A site that mixes exposed strands, hydrophobic side chains and several lysines and arginines poses a chemical problem: a binder has to displace water without leaving buried polar groups short of partners. Here that surface belongs to large ribosomal subunit protein bL17 from Borreliella burgdorferi, and the binder is an antibody Fv. All structures are predictions, and every verdict on binding is computed from them rather than measured.

Target sequence: MKTKLGFNRLSRKSSHRRALLKNMVISFFKHEKISSTKTKLFEVKRFAERLITRAKVDTVHNRRELSKFIHDKHILNKLFTKISPVFRQRSGGYTRMIKLGKRYGDAAEMAILELVEKPLKVE

Starting design: VH: QVQLVQSGAEVKKPGASVKVSCKAFGYTFTDSPMHWVRQAPGQGLEWVGWIKPDSGETNYAQKFQGRVTMTRDTSISTAYMELSRLRSDDTAVYYCARLHPGDSDENNVEYWGQGTMVTVSS VL: DIQMTQSPSSVSASVGDRVTIACRASQSIGYLLNWYQQRPGKAPQLLIYAAIILDSGVPSRFSGSGSGTDFTLTINSLQPEDFATYYCQQISSGVLTFGGGTKLEIK

Folding the sequences together gives this model.
């Protein structure tokens, strides 16, 4: 099957999966918790924590670089000014997963991903 | 714009059957299960079952096993629920619904049909 | 099928009150529980999914807690528009079930 899919099919699949991942990460930063299948949330967790680490240093360069992944400028600003600052003293482990069990239909293993600290409030 | 549009009200005699339709608009009909939920007047919600539109696979509440049949026509994005051997206590509003699967994907918004009143009386 | 028992069946409260509604499953369902609000003459509306996550647009005065078999919906600072009937629903694999409902009446 891999040879039938070829580079072009795999590239389209990979690009589509990355677009879905970006949207889930934006939603995660917006709502500060999300639920999904465990496999999707492992990917979201990894990506979101990398963005949190990179957003600890708020510079024009870093904002420009991260804007390539987070197209919503309000969520990008929240990441730099509200989310990442609460994690400056951590070197990782910014999120946790809570197992939910299997859902109806496909019996997929479900979980919640949430930030381990509350973001700063807007004054 | 997601919308679930159900067939009109029905009046039936005991022992008859009823078939309620639910046409889906604004999303890919085959991507998620269609649920049927009923509510007798002044009573609570009662889940009847679901159908997966892509495969036709169904699952029914124990109470309705042997009396309910759920089908669909994917060419017109329409789900059907047929309830046979009707009794007076089957009098209820029957809803179709795309229920939230517990997944925060922004495409997993929950929608309910307007409901179809089924009255069973002699 | 998993049985869902809600209590109380009805409650009267005043605007500004804190109200709690309980839901108990006959077996463990993890966090796979939803809460619905139904206003008279309307279809139910989802409030909370995965036991603790507020659906989009739901006011922050609503919260859910619990896991396993025991769950609670809490309404802080009750508002006039919260007059409705509330249902829990388990979505564990196989068969879905609703609780019997809790009617919230505002004095």
């Amino acid at each position: 099957m891999k040879t039938k899919l070829g580079f072009n099919r795999l590239s389209r699949k990979s690009s589509h999966r990355r677009a879905l991942l970006k949207n889930m990460v934006i939603s995660f930063f917006k709502h500060e918790k999300i639920s999904s299948t465990k496999t999707k949330l492992f990917e979201v967790k990894r990506f979101a924590e990398r963005l949190i680490t990179r957003a600890k240093v708020d510079t024009v360069h870093n904002r420009r670089e991260l804007s390539k992944f987070i197209h919503d400028k309000h969520i990008l600003n929240k990441l730099f000014t509200k989310i990442s600052p609460v994690f400056r003293q951590r070197s990782g482990g910014y999120t946790r997963m809570i197992k939910l069990g299997k859902r109806y239909g496909d019996a997929a293993e479900m979980a919640i991903l949430e930030l381990v600290e509350k973001p700063l409030k807007v004054e | 714009q997601v919308q679930l549009v159900q067939s009109g009200a029905e009046v039936k005699k005991p022992g008859a059957s009823v078939k309620v339709s639910c046409k889906a608009f604004g999303y890919t009909f085959t991507d998620s299960p269609m649920h049927w939920v009923r509510q007798a007047p002044g009573q609570g919600l009662e889940w009847v079952g679901w159908i997966k539109p892509d495969s036709g696979e169904t699952n029914y509440a124990q109470k309705f096993q042997g009396r309910v049949t759920m089908t669909r026509d994917t060419s017109i994005s329409t789900a059907y629920m047929e309830l046979s051997r009707l009794r007076s206590d089957d009098t209820a509003v029957y809803y179709c619904a795309r229920l939230h699967p517990g997944d925060s994907d922004e495409n997993n918004v929950e929608y309910w049909g307007q409901g179809t009143m089924v009255t069973v009386s002699s | 099928d998993i049985q869902m028992t809600q209590s109380p069946s009805s409650v009267s409260a005043s605007v500004g009150d804190r109200v709690t509604i309980a839901c108990r499953a006959s077996q463990s369902i993890g966090y796979l529980l939803n809460w619905y609000q139904q206003r008279p003459g309307k279809a139910p509306q989802l409030l909370i999914y995965a036991a603790i996550i507020l659906d989009s647009g739901v006011p922050s005065r609503f919260s859910g807690s619990g896991s396993g078999t025991d769950f609670t919906l809490t309404i802080n600072s009750l508002q006039p528009e919260d007059f409705a009937t509330y249902y829990c629903q388990q979505i564990s694999s196989g068969v879905l079930t609703f609780g019997g409902g809790t009617k919230l009446e505002i004095k």

HC and LC mark the antibody's heavy and light chains, each numbered sequentially rather than by an antibody scheme. Every mutant is made from, and compared with, the baseline, the best design so far. The first baseline is the starting design, which has no reliably predicted position on the target.

## Mutant 1

Q: What does HC G102A + HC S104F + LC I29V do?

A: Predicted binding is essentially unchanged, and the baseline stays. The mutations add a methyl group and an aromatic ring to CDR-H3 and trim a side chain in CDR-L1. Neither design docks convincingly, so there are no contacts to compare.

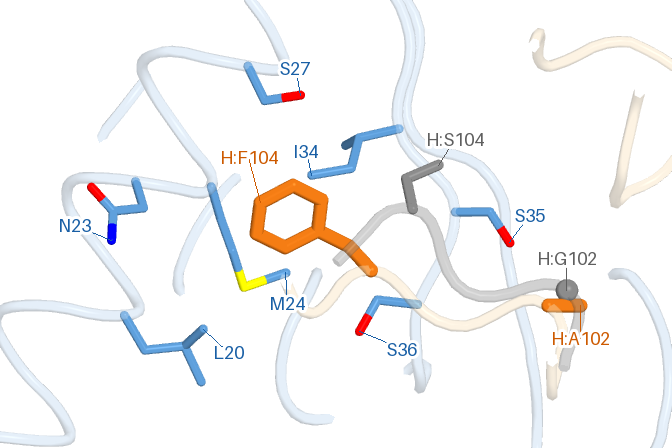
HC S104F and HC G102A are shown with target L20, N23, M24, I34 and S35, with old side chains gray, new ones orange and target residues blue. Here and below, any dashes link polar atoms that lie close in one sampled model; the description keeps to bonds found in a majority of the models.

## Mutant 2

Q: How does HC H35M + HC D103Q fare?

A: It is predicted to bind about as well as the baseline and is not kept. Methionine replaces a polar ring in CDR-H1, and glutamine removes a negative charge from CDR-H3, but the antibody's placement remains uncertain.

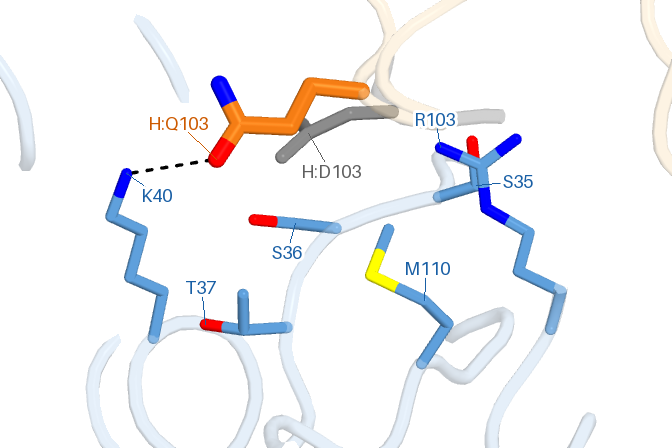
HC D103Q is shown with target S35, S36, T37, K40 and R103.

## Mutant 3

Q: What follows from LC Y31I?

A: This mutation is predicted to impair binding and is dropped. It swaps an aromatic side chain in CDR-L1 for a branched aliphatic one. With no trustworthy complex before or after, contacts cannot explain the loss.

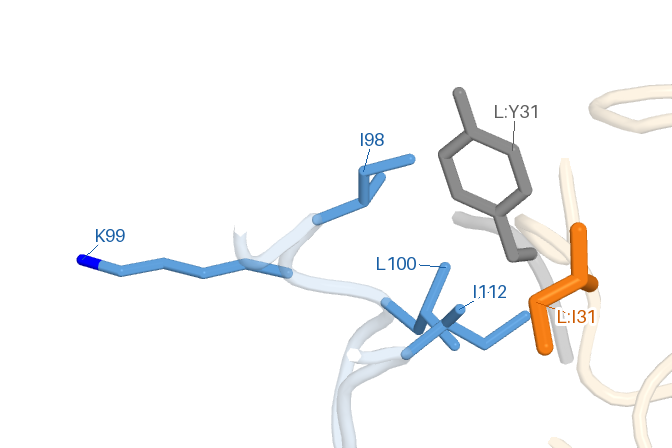
LC Y31I is shown with target I98, K99, L100 and I112.

## Mutant 4

Q: How does HC H35L + LC Y49S + LC S93D compare?

A: It is expected to be a weaker binder, so the baseline stands. CDR-H1 loses a polar ring, the LC framework loses a tyrosine, and CDR-L3 gains a negative charge. The binding geometry is still unresolved, and no single mutation can be blamed.

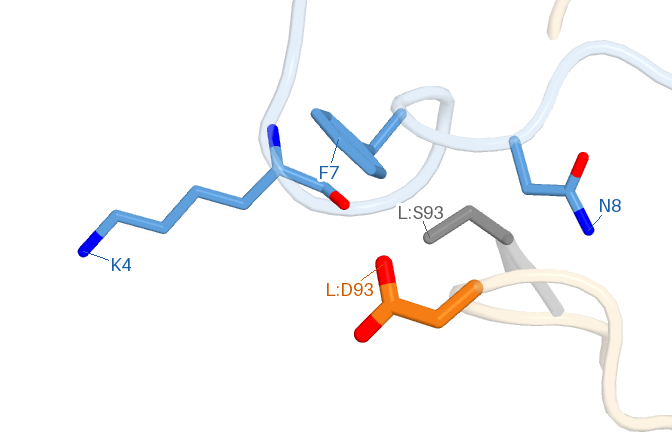
LC S93D is shown with target K4, F7 and N8, with the old binder laid onto the new pose.

## Mutant 5

Q: What happens with HC P101T + LC I52T + LC G94L?

A: The mutant is predicted to bind slightly better and becomes the baseline. A defined interface now appears. HC T101 in CDR-H3 lies against target R103 and hydrogen-bonds to it, LC T52 in CDR-L2 hydrogen-bonds to target K33, and LC L94 in CDR-L3 grazes target Y104 and G105. Threonine offers these basic residues a hydroxyl that proline and isoleucine lack, which may help, but the gain belongs to the three mutations together.

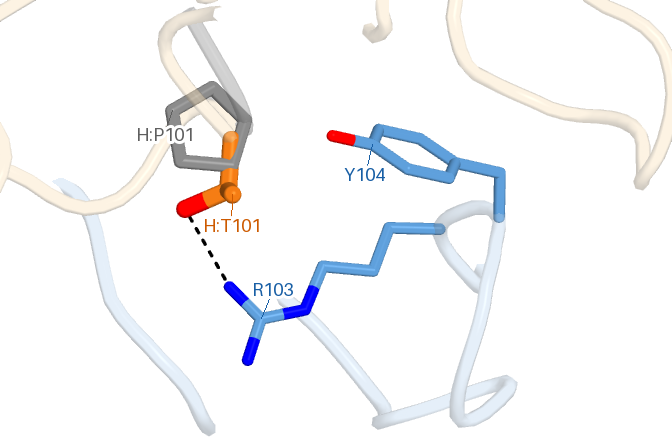
HC P101T is shown with target R103 and Y104.

## Mutant 6

Q: What is the effect of HC S104L?

A: It is expected to reduce affinity, and serine stays. HC S104 in CDR-H3 rests against target I34, pairs backbone to backbone with target S35, and makes a further hydrogen bond to that residue's backbone. With leucine, the antibody can no longer be placed reliably. A larger side chain with no hydroxyl probably suits this close approach to the strand poorly.

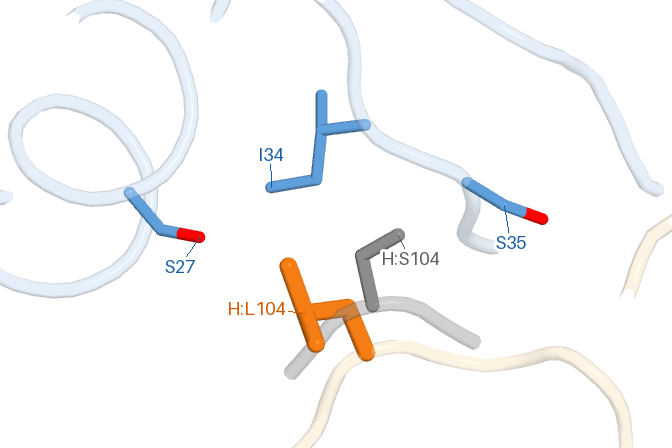
HC S104L is shown with target S27, I34 and S35.

## Mutant 7

Q: How does HC E106P + LC L94D fare?

A: The pair is predicted to improve binding, and both mutations carry forward. In CDR-H3, HC E106 touches and hydrogen-bonds to target N23, whereas proline only brushes the helical target residues L20, N23 and M24. At LC 94, aspartate replaces leucine's glancing contact with a hydrogen bond to the backbone of target G105. Elsewhere, HC D105 gains contact with target L20, and HC W50 loses contact with target G105. The new hydrogen bond, a stiffer CDR-H3, or both could account for the gain.

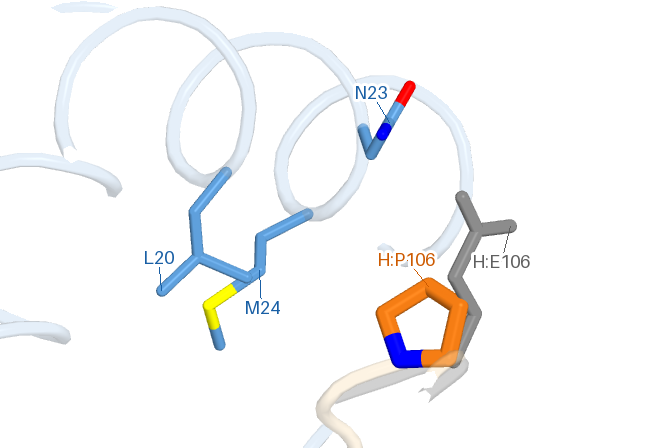
HC E106P is shown with target L20, N23 and M24.

## Mutant 8

Q: What does HC T101P + HC S104T + HC N107D do?

A: This mutant is predicted to bind worse and is set aside. HC P101 holds target R103 through its backbone, without threonine's side-chain bond and packing. HC T104 keeps serine's contacts and adds a hydrogen bond to target S35, while HC 107 has no lasting target contact in either form. Some packing appears elsewhere, but LC T52 and LC I53 release target K33 and I34, and HC D105 leaves target L20. The altered CDR-H3 may shift the antibody enough to outweigh the extra bond.

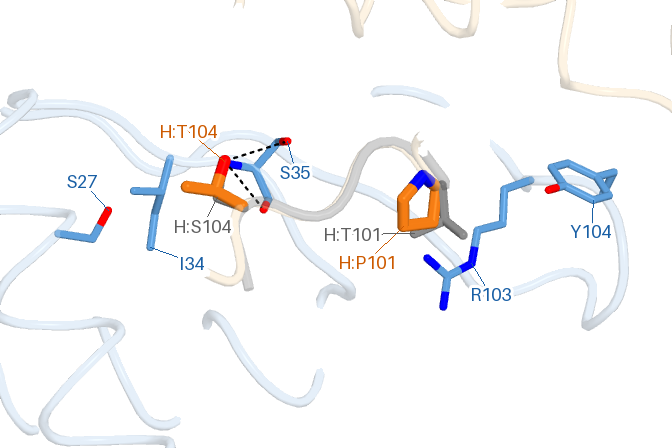
HC S104T and HC T101P are shown with target I34, S35, R103 and Y104.

## Mutant 9

Q: What comes of HC D105V + LC L32Y + LC Y49G?

A: The result is expected to be a far weaker binder and is not kept. In the baseline, HC D105 touches target L20, LC Y49 skims target S35, and LC L32 in CDR-L1 nestles among target L100, G101, K102 and M110. The mutant has no dependable binding geometry. Tyrosine may crowd the patch that leucine fits, though either other mutation could contribute.

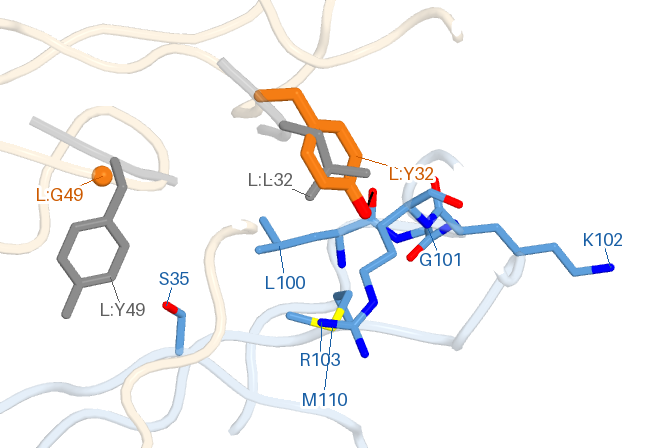
LC L32Y and LC Y49G are shown with target S35, L100, G101, K102 and M110.

## Mutant 10

Q: How does HC T101R + HC N107G compare?

A: Expected affinity stays about level, and the baseline is retained. HC R101 replaces threonine's side-chain contacts with a backbone hydrogen bond to target R103, bringing two positive charges close. HC 107 still has no stable partner. HC D103 loses its contacts with target S36 and its salt bridge to target K40, while HC P33, W50 and S104 gain contacts with target Y104, G105 and S35, respectively. These changes may roughly cancel.

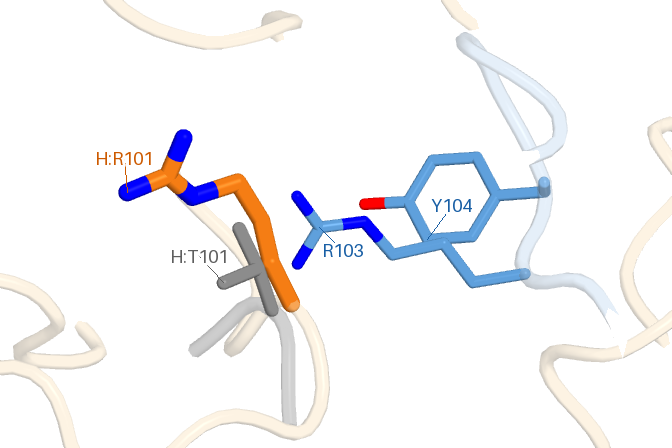
HC T101R is shown with target R103 and Y104.

## Mutant 11

Q: What does HC T101P do alone?

A: It is predicted to leave binding much the same, so threonine stays. Proline gives up the hydrogen bond and only lightly touches target R103 and M110. New packing of HC P33 against target F7 and Y104, and of HC W50 against target G105, may compensate. The loss in mutant 8 therefore probably involves its other mutations.

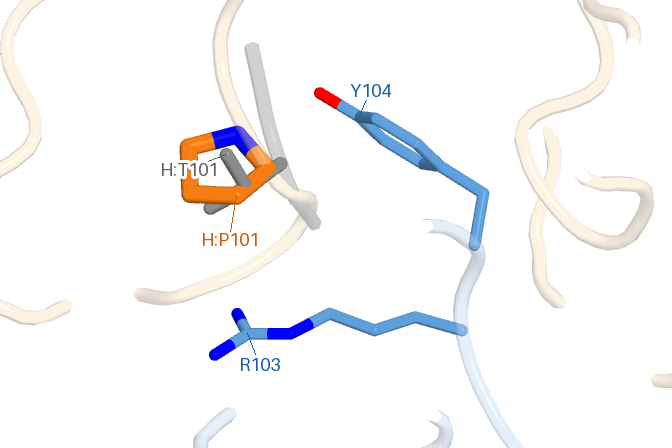
HC T101P is shown with target R103 and Y104.

## Mutant 12

Q: What happens with HC T101P + HC S104T + LC D94I?

A: The combination is expected to reduce affinity sharply and is discarded. The three baseline residues hydrogen-bond to target R103, S35 and G105, respectively, whereas the mutant settles into no clear position. Since HC T101P alone is tolerated, suspicion falls on the other two or on the combination. Isoleucine cannot make aspartate's side-chain hydrogen bond, and threonine adds a branch close to the target strand.

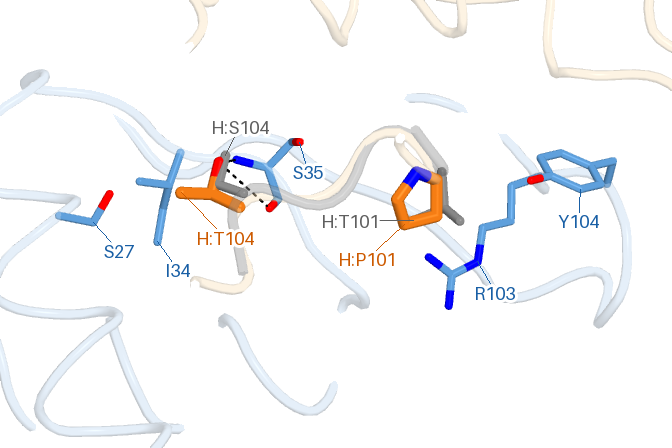
HC S104T and HC T101P are shown with target S27, I34, S35 and R103.

## Mutant 13

Q: What is the effect of HC S104F alone?

A: Phenylalanine is predicted to impair binding and is not adopted. It keeps the backbone pairing with target S35 and the contact with I34, and also reaches target L20, N23, M24 and S27. However, serine's additional bond to the S35 backbone disappears, as do the contacts of HC D105 with target L20 and LC L32 with target K102. Wider packing apparently does not repay these losses. The same mutation appears in mutant 1, where there may be no settled interface to disturb.

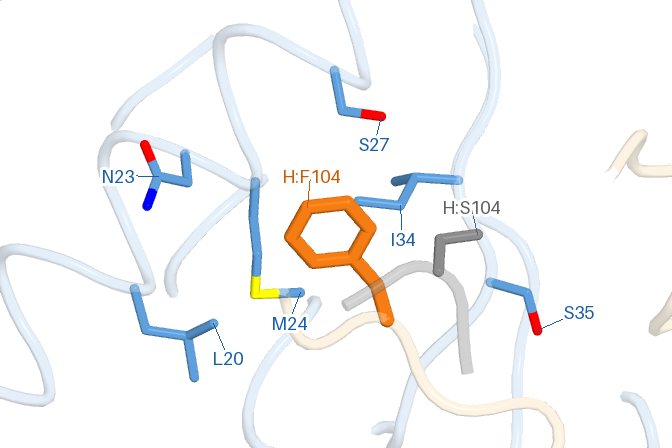
HC S104F is shown with target L20, N23, M24, S27, I34 and S35.

## Mutant 14

Q: What follows from LC Y31G?

A: This mutant is expected to be a far stronger binder and becomes the baseline. LC Y31 lies against target I98 and L100 and pairs backbone to backbone with L100. Glycine keeps only the backbone bond, so the contacts alone do not explain the gain. Removing the side chain may let CDR-L1 meet the strand with less strain. That would fit the predicted loss with isoleucine in mutant 3, since its branch restricts the backbone, although that baseline differs.

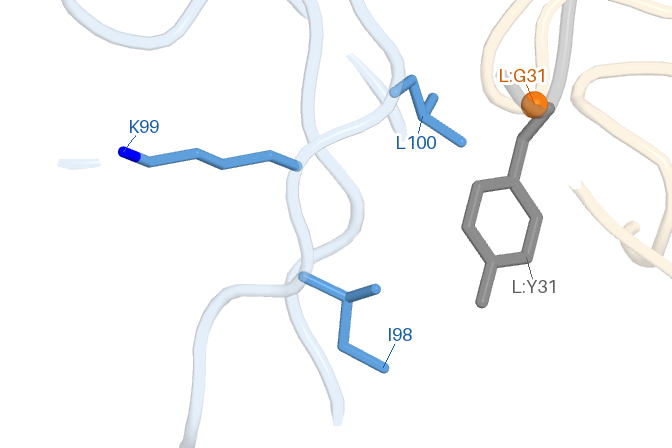
LC Y31G is shown with target I98, K99 and L100.

## Mutant 15

Q: How does HC D31F + LC L32W + LC A50L fare?

A: It is predicted to bind far worse, and the baseline holds. HC 31 in CDR-H1 makes no persistent contact either way. LC W32 keeps most of leucine's contacts, loses target G101 and hydrogen-bonds to the backbone of target L100. LC 50 in CDR-L2 moves from target I112 to L100. Although HC S104 gains a bond to target S35, the backbone bonds from LC G31 to target L100 and HC T101 to target R103 vanish, and HC W50 leaves target Y104. The larger LC side chains may wedge the surfaces apart, but neither is tested alone.

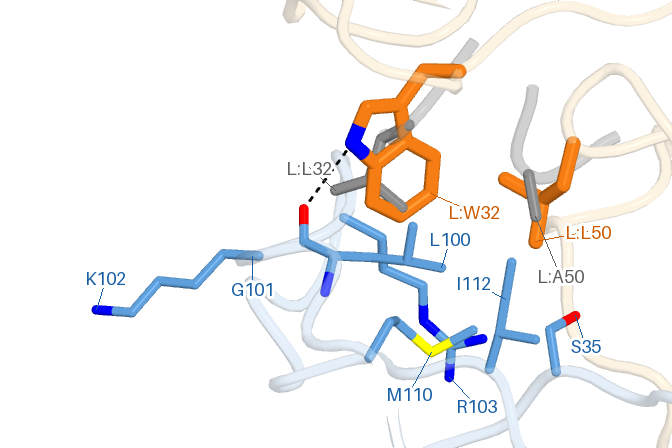
LC L32W and LC A50L are shown with target L100, G101, K102, M110 and I112.

## What the target wants

The best design overall is mutant 14, which carries HC P101T + HC E106P + LC Y31G + LC I52T + LC G94D relative to the start. It is predicted to bind far better than the starting design, with a confidently modelled interface.

Final design: VH: QVQLVQSGAEVKKPGASVKVSCKAFGYTFTDSPMHWVRQAPGQGLEWVGWIKPDSGETNYAQKFQGRVTMTRDTSISTAYMELSRLRSDDTAVYYCARLHTGDSDPNNVEYWGQGTMVTVSS VL: DIQMTQSPSSVSASVGDRVTIACRASQSIGGLLNWYQQRPGKAPQLLIYAATILDSGVPSRFSGSGSGTDFTLTINSLQPEDFATYYCQQISSDVLTFGGGTKLEIK

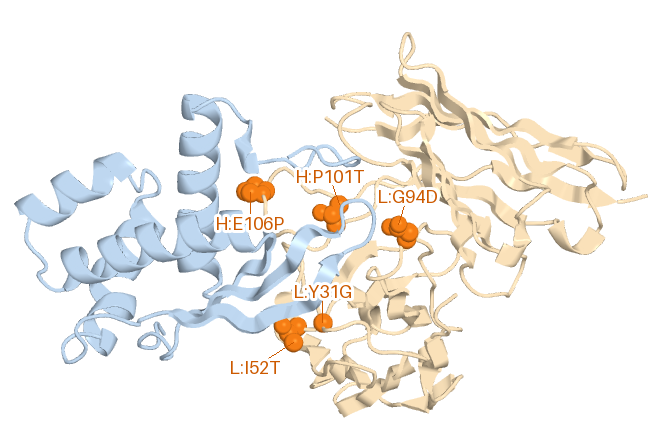
The final complex is shown with the target pale blue, the binder pale orange and side chains that differ from the start as orange spheres.

The predictions favor backbone pairing: HC S104 with target S35, LC G31 with target L100, and LC I91 with target Y104. Single mutations give the clearest support to serine at HC 104 and glycine at LC 31.

Around these anchors, the favored model uses compact polar side chains. HC D103 and D105 form salt bridges with target K40, LC T52 bonds to target K33, and LC D94 joins the longer HC K52 in bonding to the backbone of target G105. HC T101 engages target R103, though this position tolerates proline. Aliphatic residues supply packing, with LC L32 against target L100 through R103 and M110, and LC A50 and I53 against target I112. HC H35, HC W50, LC I91 and LC L96 surround target Y104.

The predictions disfavor large hydrophobic residues at HC 104 and tyrosine or isoleucine at LC 31. Less certainly, because those mutations come in groups, they also disfavor added bulk at LC 32 and LC 50 and a hydrophobic residue at LC 94.